# Side-chain swaps in a nanobody against a TACK group exosome protein

The target is an exosome protein from the TACK group.

Target sequence: MMKMEISFIVHATEDYDKILNALKNTLGVETRRFSRRDLSGHYGNPLIYCKINLDSRESNTVLTRIRDRLDPIDLQFLKQSIDEYYDRNSLYIRLDKQYLCKGQVKFVITDPIKIVVRNIKLDRLMKILFE

Starting nanobody (VHH): QVQLQESGGGLVQAGGSLRLSCAASGSLSGFNQLDWDRQAPGKQRELVATIISGRGAYYADSVKGRFTISRDNAKNTVYLQMNSLKPEDTAVYYCNAQPSRPSVGFGDYWGQGTQVTVSS

Modelled complex:
């Protein structure tokens, strides 16, 4: 069955609660179940690693929210170049934290909210995202 | 695709030291995060140390001060120096590398793990 993992790093200059609220309000994630690992660097400098695993129903909700809110250029590129994001029954996408806090969805390379959707066949994924 | 292979595990007496190595089959320069995780029997895998590009090394409280993560890009190798080992450190240790972008590769890359057993 389809599953989703969402993970990200919160740097000292970022607002943990604001990012979690963005995931809740924009993507419909039940954020109370996020695991939080507080890490510290050599000099005590803090870093937060966050992760959640979502079931099939939750994953479908998040995918639908992403489709409806994804920047049109990114959506078109995803459709045209699905093989750059999909491998071995899994979808790999990376979302911009700052856009998400504004209620928008945009792909990013650096410092993303990472989303991995597992155990989904390509034809079903294409129906969810593009129909 | 980059492959990762851990080595350096074994049986060690409490208070002892081990150095784990994680050799990559290709360049580590395309990876923005390099981790060591561990999993004890019947427990969930846990992150113990990470190197994040541009930020440095970070440690879980349970290992801070005893473990040191490092990388050698010339050798494409990640290390975990483990000092003052405790029986609670007994686990399979896994190396993990996370690509900076999809063109480097999909998803996380994991090694097969190396067993560390700390006797009392």
């Amino acid at each position: 069955m389809m599953k989703m993992e969402i993970s990200f790093i919160v740097h000292a200059t970022e607002d943990y609660d604001k990012i979690l609220n963005a995931l809740k309000n924009t993507l419909g994630v039940e954020t109370r179940r996020f695991s939080r690992r507080d890490l510290s660097g050599h000099y005590g400098n803090p870093l937060i690693y966050c992760k959640i695993n979502l079931d099939s129903r939750e994953s479908n909700t998040v995918l639908t929210r992403i489709r409806d809110r994804l920047d049109p250029i990114d959506l078109q590129f995803l459709k045209q170049s699905i093989d750059e994001y999909y491998d071995r029954n899994s979808l790999y996408i990376r979302l911009d934290k700052q856009y998400l806090c504004k209620g928008q969805v945009k792909f990013v390379i650096t410092d993303p909210i990472k989303i991995v959707v597992r155990n989904i066949k390509l034809d079903r994924l294409m129906k969810i995202l593009f129909e | 695709q980059v492959q990762l292979q851990e080595s350096g595990g074994g049986l060690v007496q409490a208070g002892g030291s081990l150095r784990l190595s994680c050799a990559a089959s290709g360049s580590l320069s395309g990876f923005n995060q390099l981790d060591w995780d561990r999993q004890a029997p019947g427990k969930q895998r846990e992150l113990v140390a990470t190197i994040i590009s541009g930020r440095g090394a970070y440690y879980a409280d349970s290992v801070k001060g005893r473990f040191t993560i490092s990388r050698d890009n010339a050798k494409n190798t990640v290390y975990l120096q483990m000092n003052s080992l405790k029986p609670e450190d007994t686990a399979v240790y896994y190396c993990n590398a996370q690509p900076s972008r999809p063109s480097v590769g999909f998803g996380d890359y994991w090694g097969q793990g190396t067993q560390v057993t700390v006797s009392s």

Every structure here is computed, and every gain, loss or neutral result is likewise an estimate rather than a measurement.

## Candidate 1: p.Tyr58Arg

The swap p.Tyr58Arg in CDR2 (numbering runs sequentially along each chain) is computed to be unfavorable relative to the starting template. The binder's Tyr58 lies against target Leu39, Ser40, Gly41 and Leu47 and hydrogen-bonds to Asn45. With arginine, the complex cannot be modelled reliably, so its contacts are unknown. A flexible, charged side chain may be a poor substitute for a ring on this partly hydrophobic surface. Tyr58 stays.

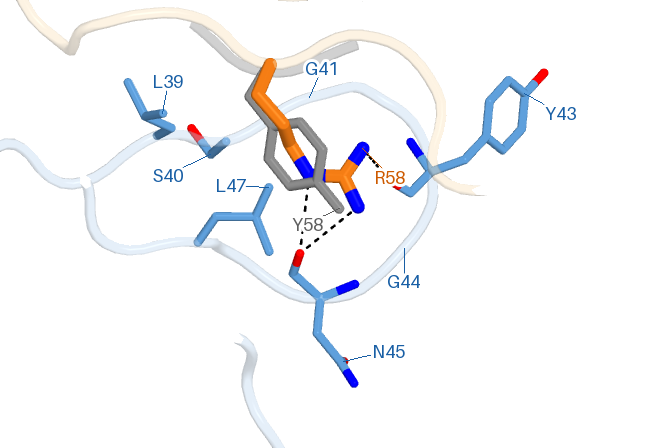
Close-up of p.Tyr58Arg, with the old side chain in gray, the new one in orange and target residues, including Leu39, Ser40, Asn45 and Leu47, in blue. These views use one predicted model apiece and draw its polar contacts as dashes; the discussion ignores those that don't recur across predictions.

## Candidate 2: p.Tyr59Val

With p.Tyr59Val in CDR2, predicted affinity rises sharply. Both residues make the same main-chain hydrogen bond to target Ser40, and the differences appear in the binder's framework. Asp61 gains a backbone hydrogen bond and packing with target Asp38, while Lys64 loses its hydrogen bonds to target Ser40 and Gly41. Binder Arg38 also approaches the like-charged target Arg37.

Valine suits extended backbones, so it may help this stretch settle along the target strand. This candidate becomes the template.

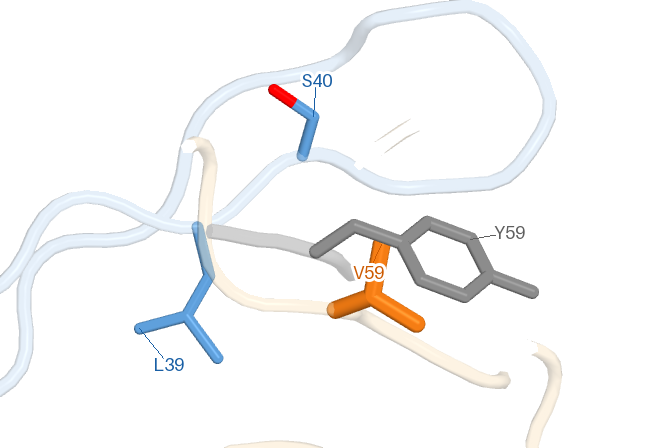
The p.Tyr59Val swap beside target Leu39 and Ser40.

## Candidate 3: p.Tyr58Ile

The CDR2 swap p.Tyr58Ile ranks about level with the template. Isoleucine keeps the hydrophobic contacts with target Leu39 and Leu47 but gives up those with Ser40, Gly41 and Asn45.

Elsewhere, binder Arg55 trades its hydrogen bond to target His11 for a salt bridge with Asp111, and binder Ile52 leaves target Ile9. The binder's Asn32 and Ala57 gain hydrogen bonds to the target backbone at Ile109 and His42, respectively. These changes may roughly cancel, and the template keeps tyrosine.

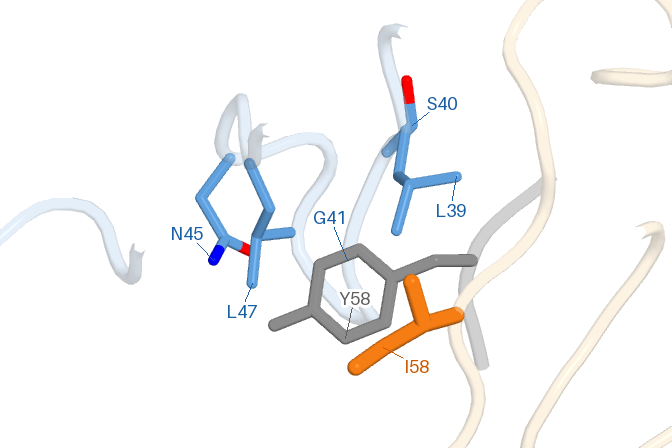
The p.Tyr58Ile swap with target Leu39, Ser40, Gly41, Asn45 and Leu47.

## Candidate 4: p.Ser100Trp

In CDR3, p.Ser100Trp is computed to be neutral. Serine only grazes target Ile109, and the much larger indole does no more. Binder Gln98 gains a hydrogen bond to target Lys114, while binder Arg55 loses its hydrogen bond to target His11 and binder Asp108 its salt bridge to target Arg94. The extra bulk apparently finds little to cover, and the swap is dropped.

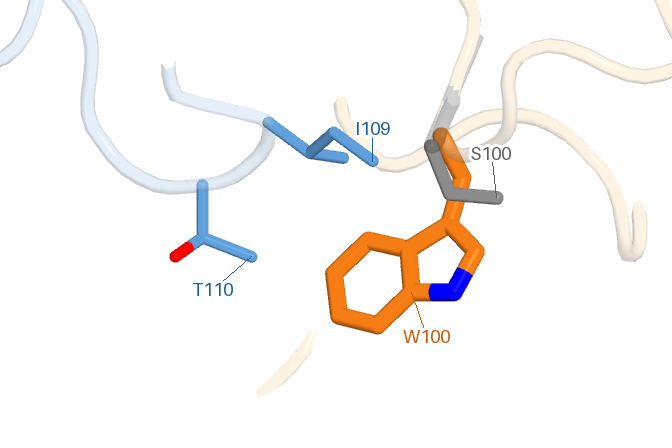
The p.Ser100Trp swap near target Ile109 and Thr110.

## Candidate 5: p.Tyr58Thr

Predicted affinity falls steeply with p.Tyr58Thr in CDR2. The ring that spanned target Leu39 and Leu47 and bonded to Asn45 is gone, and no dependable binding arrangement emerges. Threonine branches like the tolerated isoleucine but offers less hydrophobic surface. That might matter on this template, though there are no new contacts to confirm it. Tyr58 is retained.

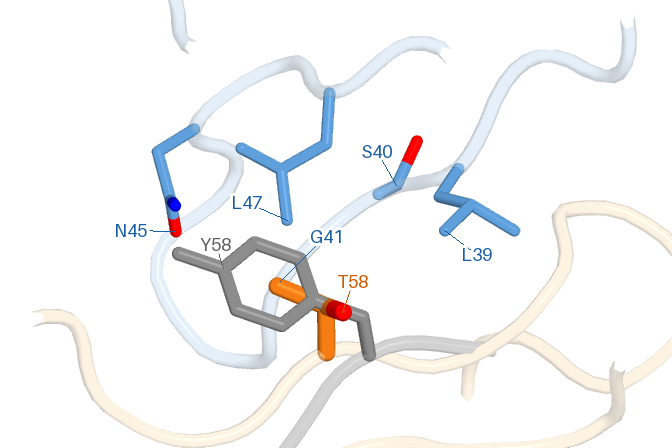
The p.Tyr58Thr swap facing target Leu39, Ser40, Gly41, Asn45 and Leu47.

## Candidate 6: p.Arg55Ser

The swap p.Arg55Ser in CDR2 is expected neither to help nor to hurt. Arginine rests against target His11 and hydrogen-bonds to it, whereas serine makes no lasting contact with the target. The His11 interaction therefore seems to contribute little, as is common when a polar contact competes with water. The template is unchanged.

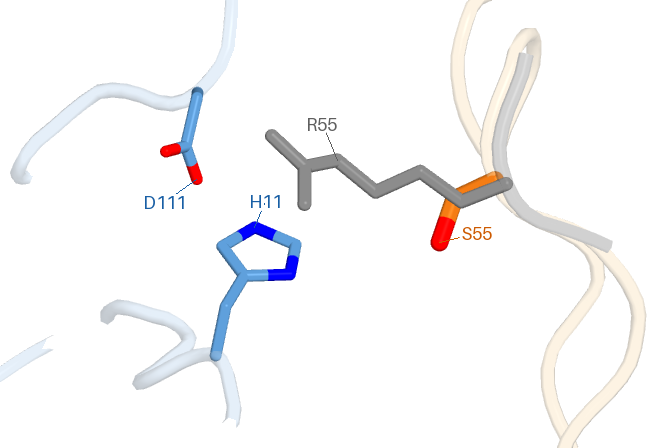
The p.Arg55Ser swap with target His11 and Asp111.

## Candidate 7: p.Gly30Leu

The candidate carrying p.Gly30Leu in CDR1 ranks higher. Neither glycine nor leucine consistently touches the target, and the only contact change is that binder Asp61 parts from target Leu39, so the contacts do not explain the gain. Replacing glycine restricts backbone freedom and could steady the loop, but that is conjecture. Leu30 joins Val59 in the template.

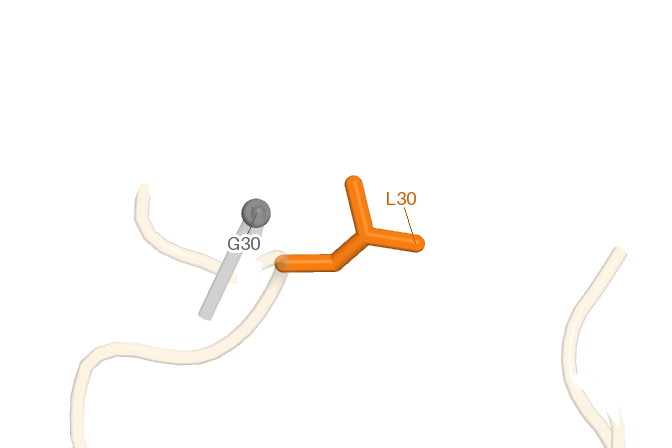
The p.Gly30Leu swap, with no target residue close enough to draw.

## Candidate 8: p.Tyr58Ile

On the Leu30 template, p.Tyr58Ile leaves predicted affinity about where it was. Isoleucine again holds target Leu39 and Leu47 while losing tyrosine's other contacts. Binder Arg55 gains a salt bridge to target Asp111, and binder Ile52 loses target Ile9. Binder Asp61 returns to target Leu39, though near the negative charge of target Asp38. An aliphatic group seems adequate at position 58, but with no advantage it is not adopted.

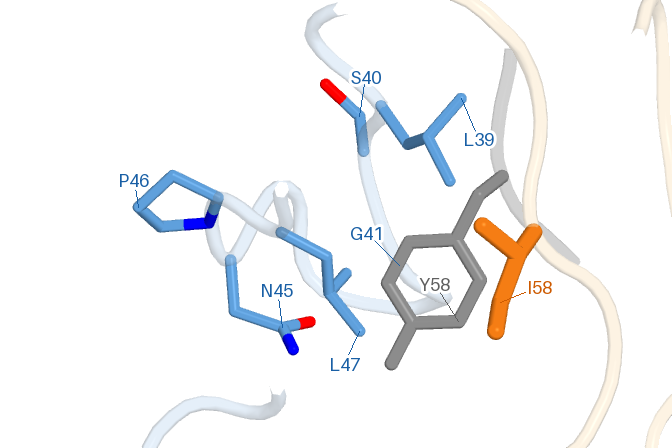
The p.Tyr58Ile swap among target residues including Leu39, Asn45, Pro46 and Leu47.

## Candidate 9: p.Pro102Tyr

With p.Pro102Tyr in CDR3, the modelled interface neither improves nor deteriorates. Proline brushes target Glu84 and Tyr85, while tyrosine leans on target Ile109 instead. The new hydrophobic contact may be offset by losing proline's constraint on the loop. Pro102 remains.

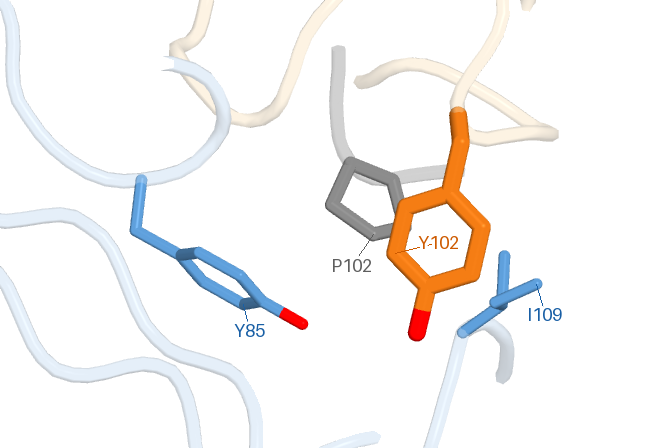
The p.Pro102Tyr swap near target Tyr85 and Ile109, with the old binder laid onto the new pose.

## Candidate 10: p.Ile52Gly

The CDR2 swap p.Ile52Gly is expected to hurt badly. Binder Ile52 makes a hydrophobic contact with target Ile9, and the glycine variant cannot be placed on the target with any certainty. Glycine both removes the side chain and loosens the backbone, so lost packing, a less ordered CDR2 or both could be responsible. The template keeps Ile52.

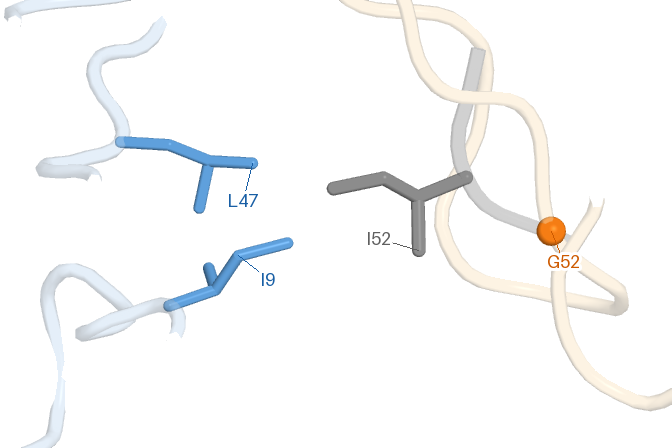
The p.Ile52Gly swap opposite target Ile9 and Leu47.

## Candidate 11: p.Ser103Asp

The ranking hardly moves with p.Ser103Asp in CDR3. Serine makes only glancing contact with target Glu84, and aspartate has no stable partner on the target, which may spare it repulsion from that glutamate. Binder Asp61 picks up target Leu39 and comes near the like-charged Asp38. Position 103 looks peripheral, and serine stays.

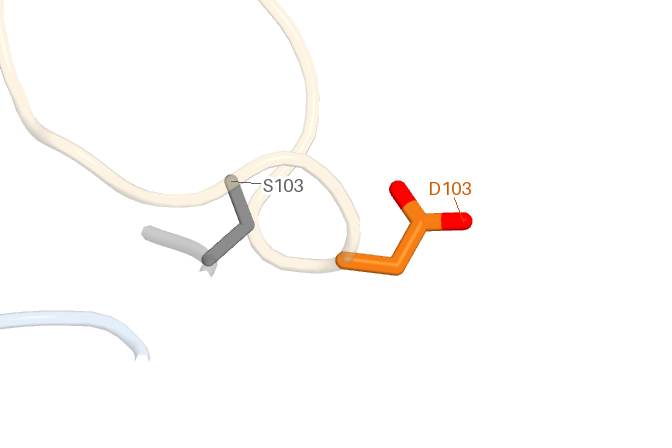
The p.Ser103Asp swap, with the old binder laid onto the new pose and no target residue near enough to draw.

## Candidate 12: p.Phe106Trp

The modelled interface improves greatly with p.Phe106Trp in CDR3. In the template, phenylalanine sits against target Tyr92. Tryptophan instead nestles among target Glu84, Tyr85, Arg94, Phe107, Val108 and Ile109. Its larger ring system probably fills this site better, meeting aromatic and aliphatic groups as well as the carbon stems of charged side chains.

Binder Asn32 also gains contact with target Thr110, and binder Asp61 meets target Leu39 while nearing the charge of Asp38. Binder Ile52 and Gln98 lose their packing against target Ile9 and Lys114, respectively. Trp106 is carried forward with Leu30 and Val59.

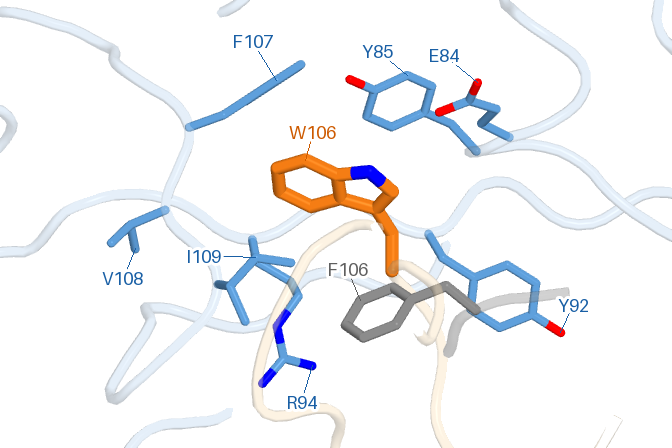
The p.Phe106Trp swap with target Glu84, Tyr85, Tyr92, Arg94, Phe107, Val108 and Ile109, the old binder laid onto the new pose.

## Candidate 13: p.Thr50Met

In CDR2, p.Thr50Met ranks lower than the template. Threonine just reaches target Leu39, whereas methionine lies against target Ile9, Leu39 and Leu47. That looks like a good hydrophobic match, so the contacts alone do not account for the result. The longer chain may crowd the interface or pay a price for being held still. Thr50 is kept.

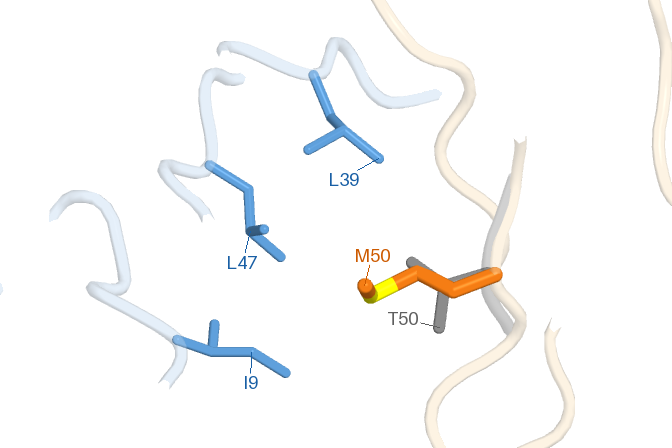
The p.Thr50Met swap beside target Ile9, Leu39 and Leu47.

## Candidate 14: p.Tyr58Ser

The CDR2 swap p.Tyr58Ser is computed to make little difference. Of tyrosine's partners, serine retains only target Leu39, and binder Asp61 loses its own contact with that leucine.

Serine is smaller than threonine, so a simple need for hydrophobic bulk cannot explain every result at position 58. Perhaps the template, which has since acquired Leu30 and Trp106, now depends less on this site, but the two small residues are never compared on the same background. Tyr58 stays.

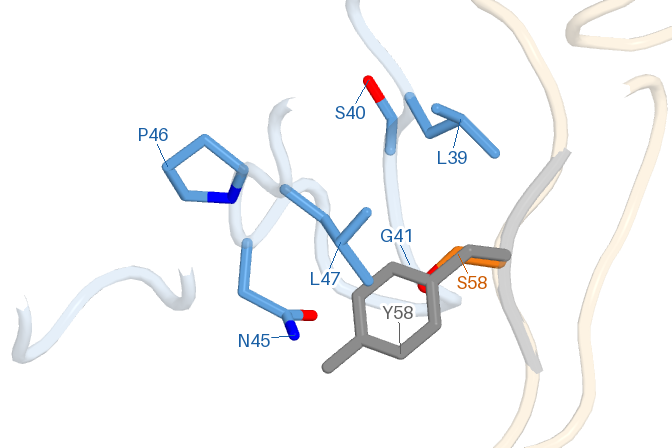
The p.Tyr58Ser swap with target residues including Leu39, Ser40, Asn45 and Leu47.

## Candidate 15: p.Gly105Leu

Predicted affinity falls with p.Gly105Leu in CDR3. Glycine skims target Ile109, while leucine presses against target Glu84 and Asp87, acidic company for a nonpolar side chain. The neighboring binder Trp106 gains a backbone hydrogen bond to target Glu84 but loses its packing with Glu84 and Phe107. Binder Asn32 leaves target Thr110, and binder Ile52 regains target Ile9. Disturbing the seat of Trp106 is a plausible cost, and glycine is retained.

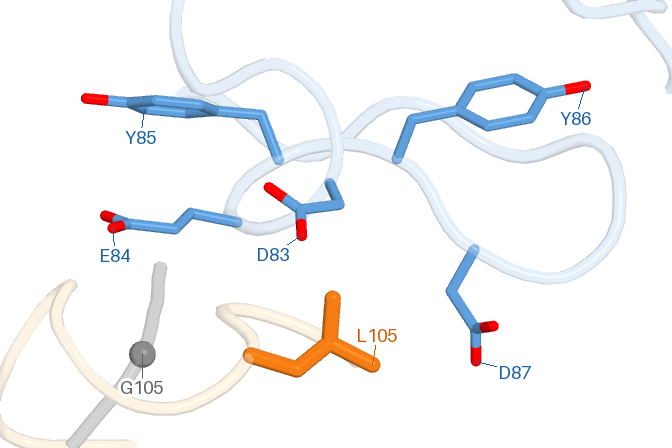
The p.Gly105Leu swap alongside target Asp83, Glu84, Tyr85, Tyr86 and Asp87.

## Candidate 16: p.Pro102Ala

The CDR3 candidate p.Pro102Ala ranks on a par with the template. Proline now rests against target Ile109, and alanine preserves that contact. A methyl group appears sufficient, and together with the tyrosine result this suggests that the proline ring is dispensable. The swap is not carried forward.

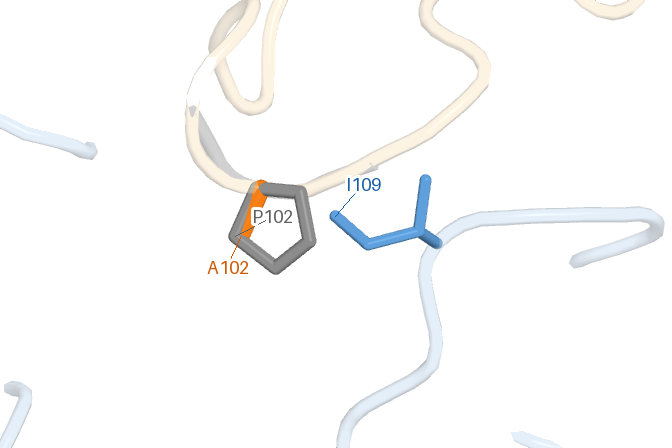
The p.Pro102Ala swap next to target Ile109.

## Candidate 17: p.Ser100Tyr

With p.Ser100Tyr in CDR3, the modelled interface deteriorates. Serine lightly touches target Ile109 and Thr110, while tyrosine settles against Thr110 and the loop's other contacts shift. Target Arg94 loses a hydrogen bond from binder Gln98 and packing from binder Pro99, gaining a bond to the Pro99 backbone instead. Binder Pro102 comes away from target Ile109.

Binder Trp106 adds a backbone bond to target Glu84 and binder Ile52 recovers target Ile9, apparently without making up the loss. Since tryptophan at position 100 is neutral on an earlier template, bulk may become costly only with the loop arranged around Trp106. Ser100 stays.

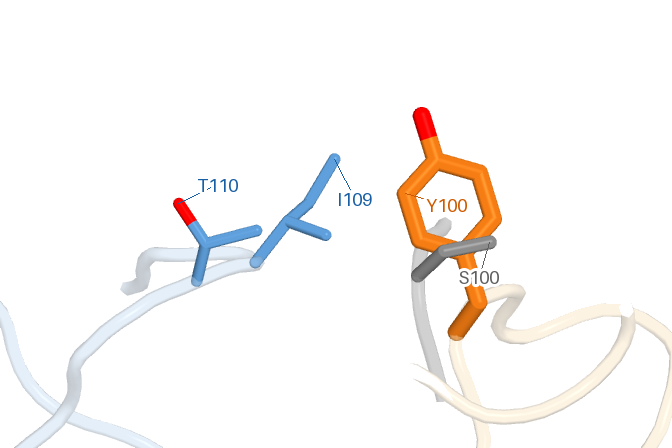
The p.Ser100Tyr swap beside target Ile109 and Thr110.

## Candidate 18: p.Arg55Tyr

No real change in affinity is predicted for p.Arg55Tyr in CDR2. Tyrosine lies against target His11 as arginine does, and binder Ile52 regains contact with target Ile9. With serine also tolerated, position 55 seems to care little about size or charge. The template keeps arginine.

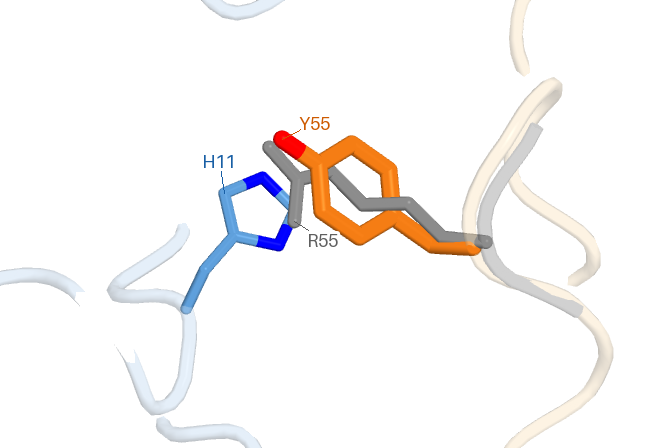
The p.Arg55Tyr swap next to target His11.

## The final design: p.Gly30Leu/p.Tyr59Val/p.Phe106Trp

The best design overall carries p.Gly30Leu/p.Tyr59Val/p.Phe106Trp. It ranks far higher than the starting nanobody, and its interface is predicted with confidence.

Final sequence: QVQLQESGGGLVQAGGSLRLSCAASGSLSLFNQLDWDRQAPGKQRELVATIISGRGAYVADSVKGRFTISRDNAKNTVYLQMNSLKPEDTAVYYCNAQPSRPSVGWGDYWGQGTQVTVSS

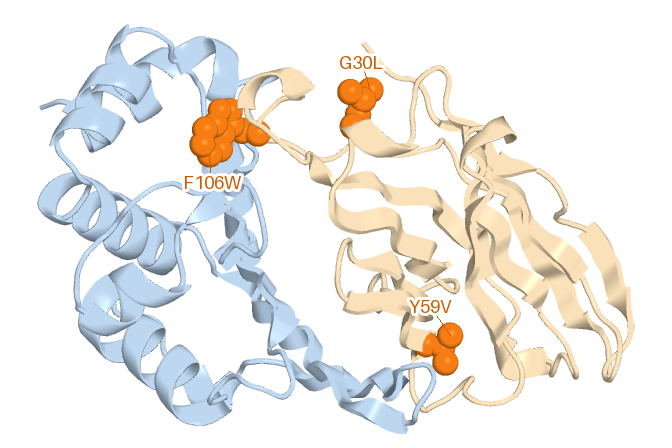
The whole final complex, with the target in pale blue, the binder in pale orange and the side chains that differ from the start as orange spheres.

## What this target wants from a binder

In CDR3, the predictions favor a large aromatic at binder position 106, where tryptophan fits among target Tyr85, Arg94, Phe107 and Ile109. Nearby, binder Gln98 hydrogen-bonds to target Arg94, and binder Asp108 pairs with target Arg94 and Lys114, although no swap tests those two binder residues.

Along the target strand from Arg37 to Ser40, the models favor backbone pairing through binder positions 59 and 61, with valine preferred to tyrosine at 59. The unchanged framework adds a salt bridge from Glu46 to target Arg37 and hydrophobic contact from binder Leu47 to target Leu39 and Tyr49. Tyrosine is the safest choice at binder position 58, with isoleucine and, on the final template, serine tolerated. Ile52 is favored over glycine even though its target contact comes and goes, and so is Leu30, which has no steady one.

Binder positions 55, 102 and 103 accept the swaps tried without predicted benefit. The predictions argue against arginine or threonine at 58, glycine at 52, methionine at 50 and, with Trp106 present, leucine at 105 or tyrosine at 100. Those last three swaps each add direct contact yet rank lower, so a new contact has to be weighed against what it may disturb.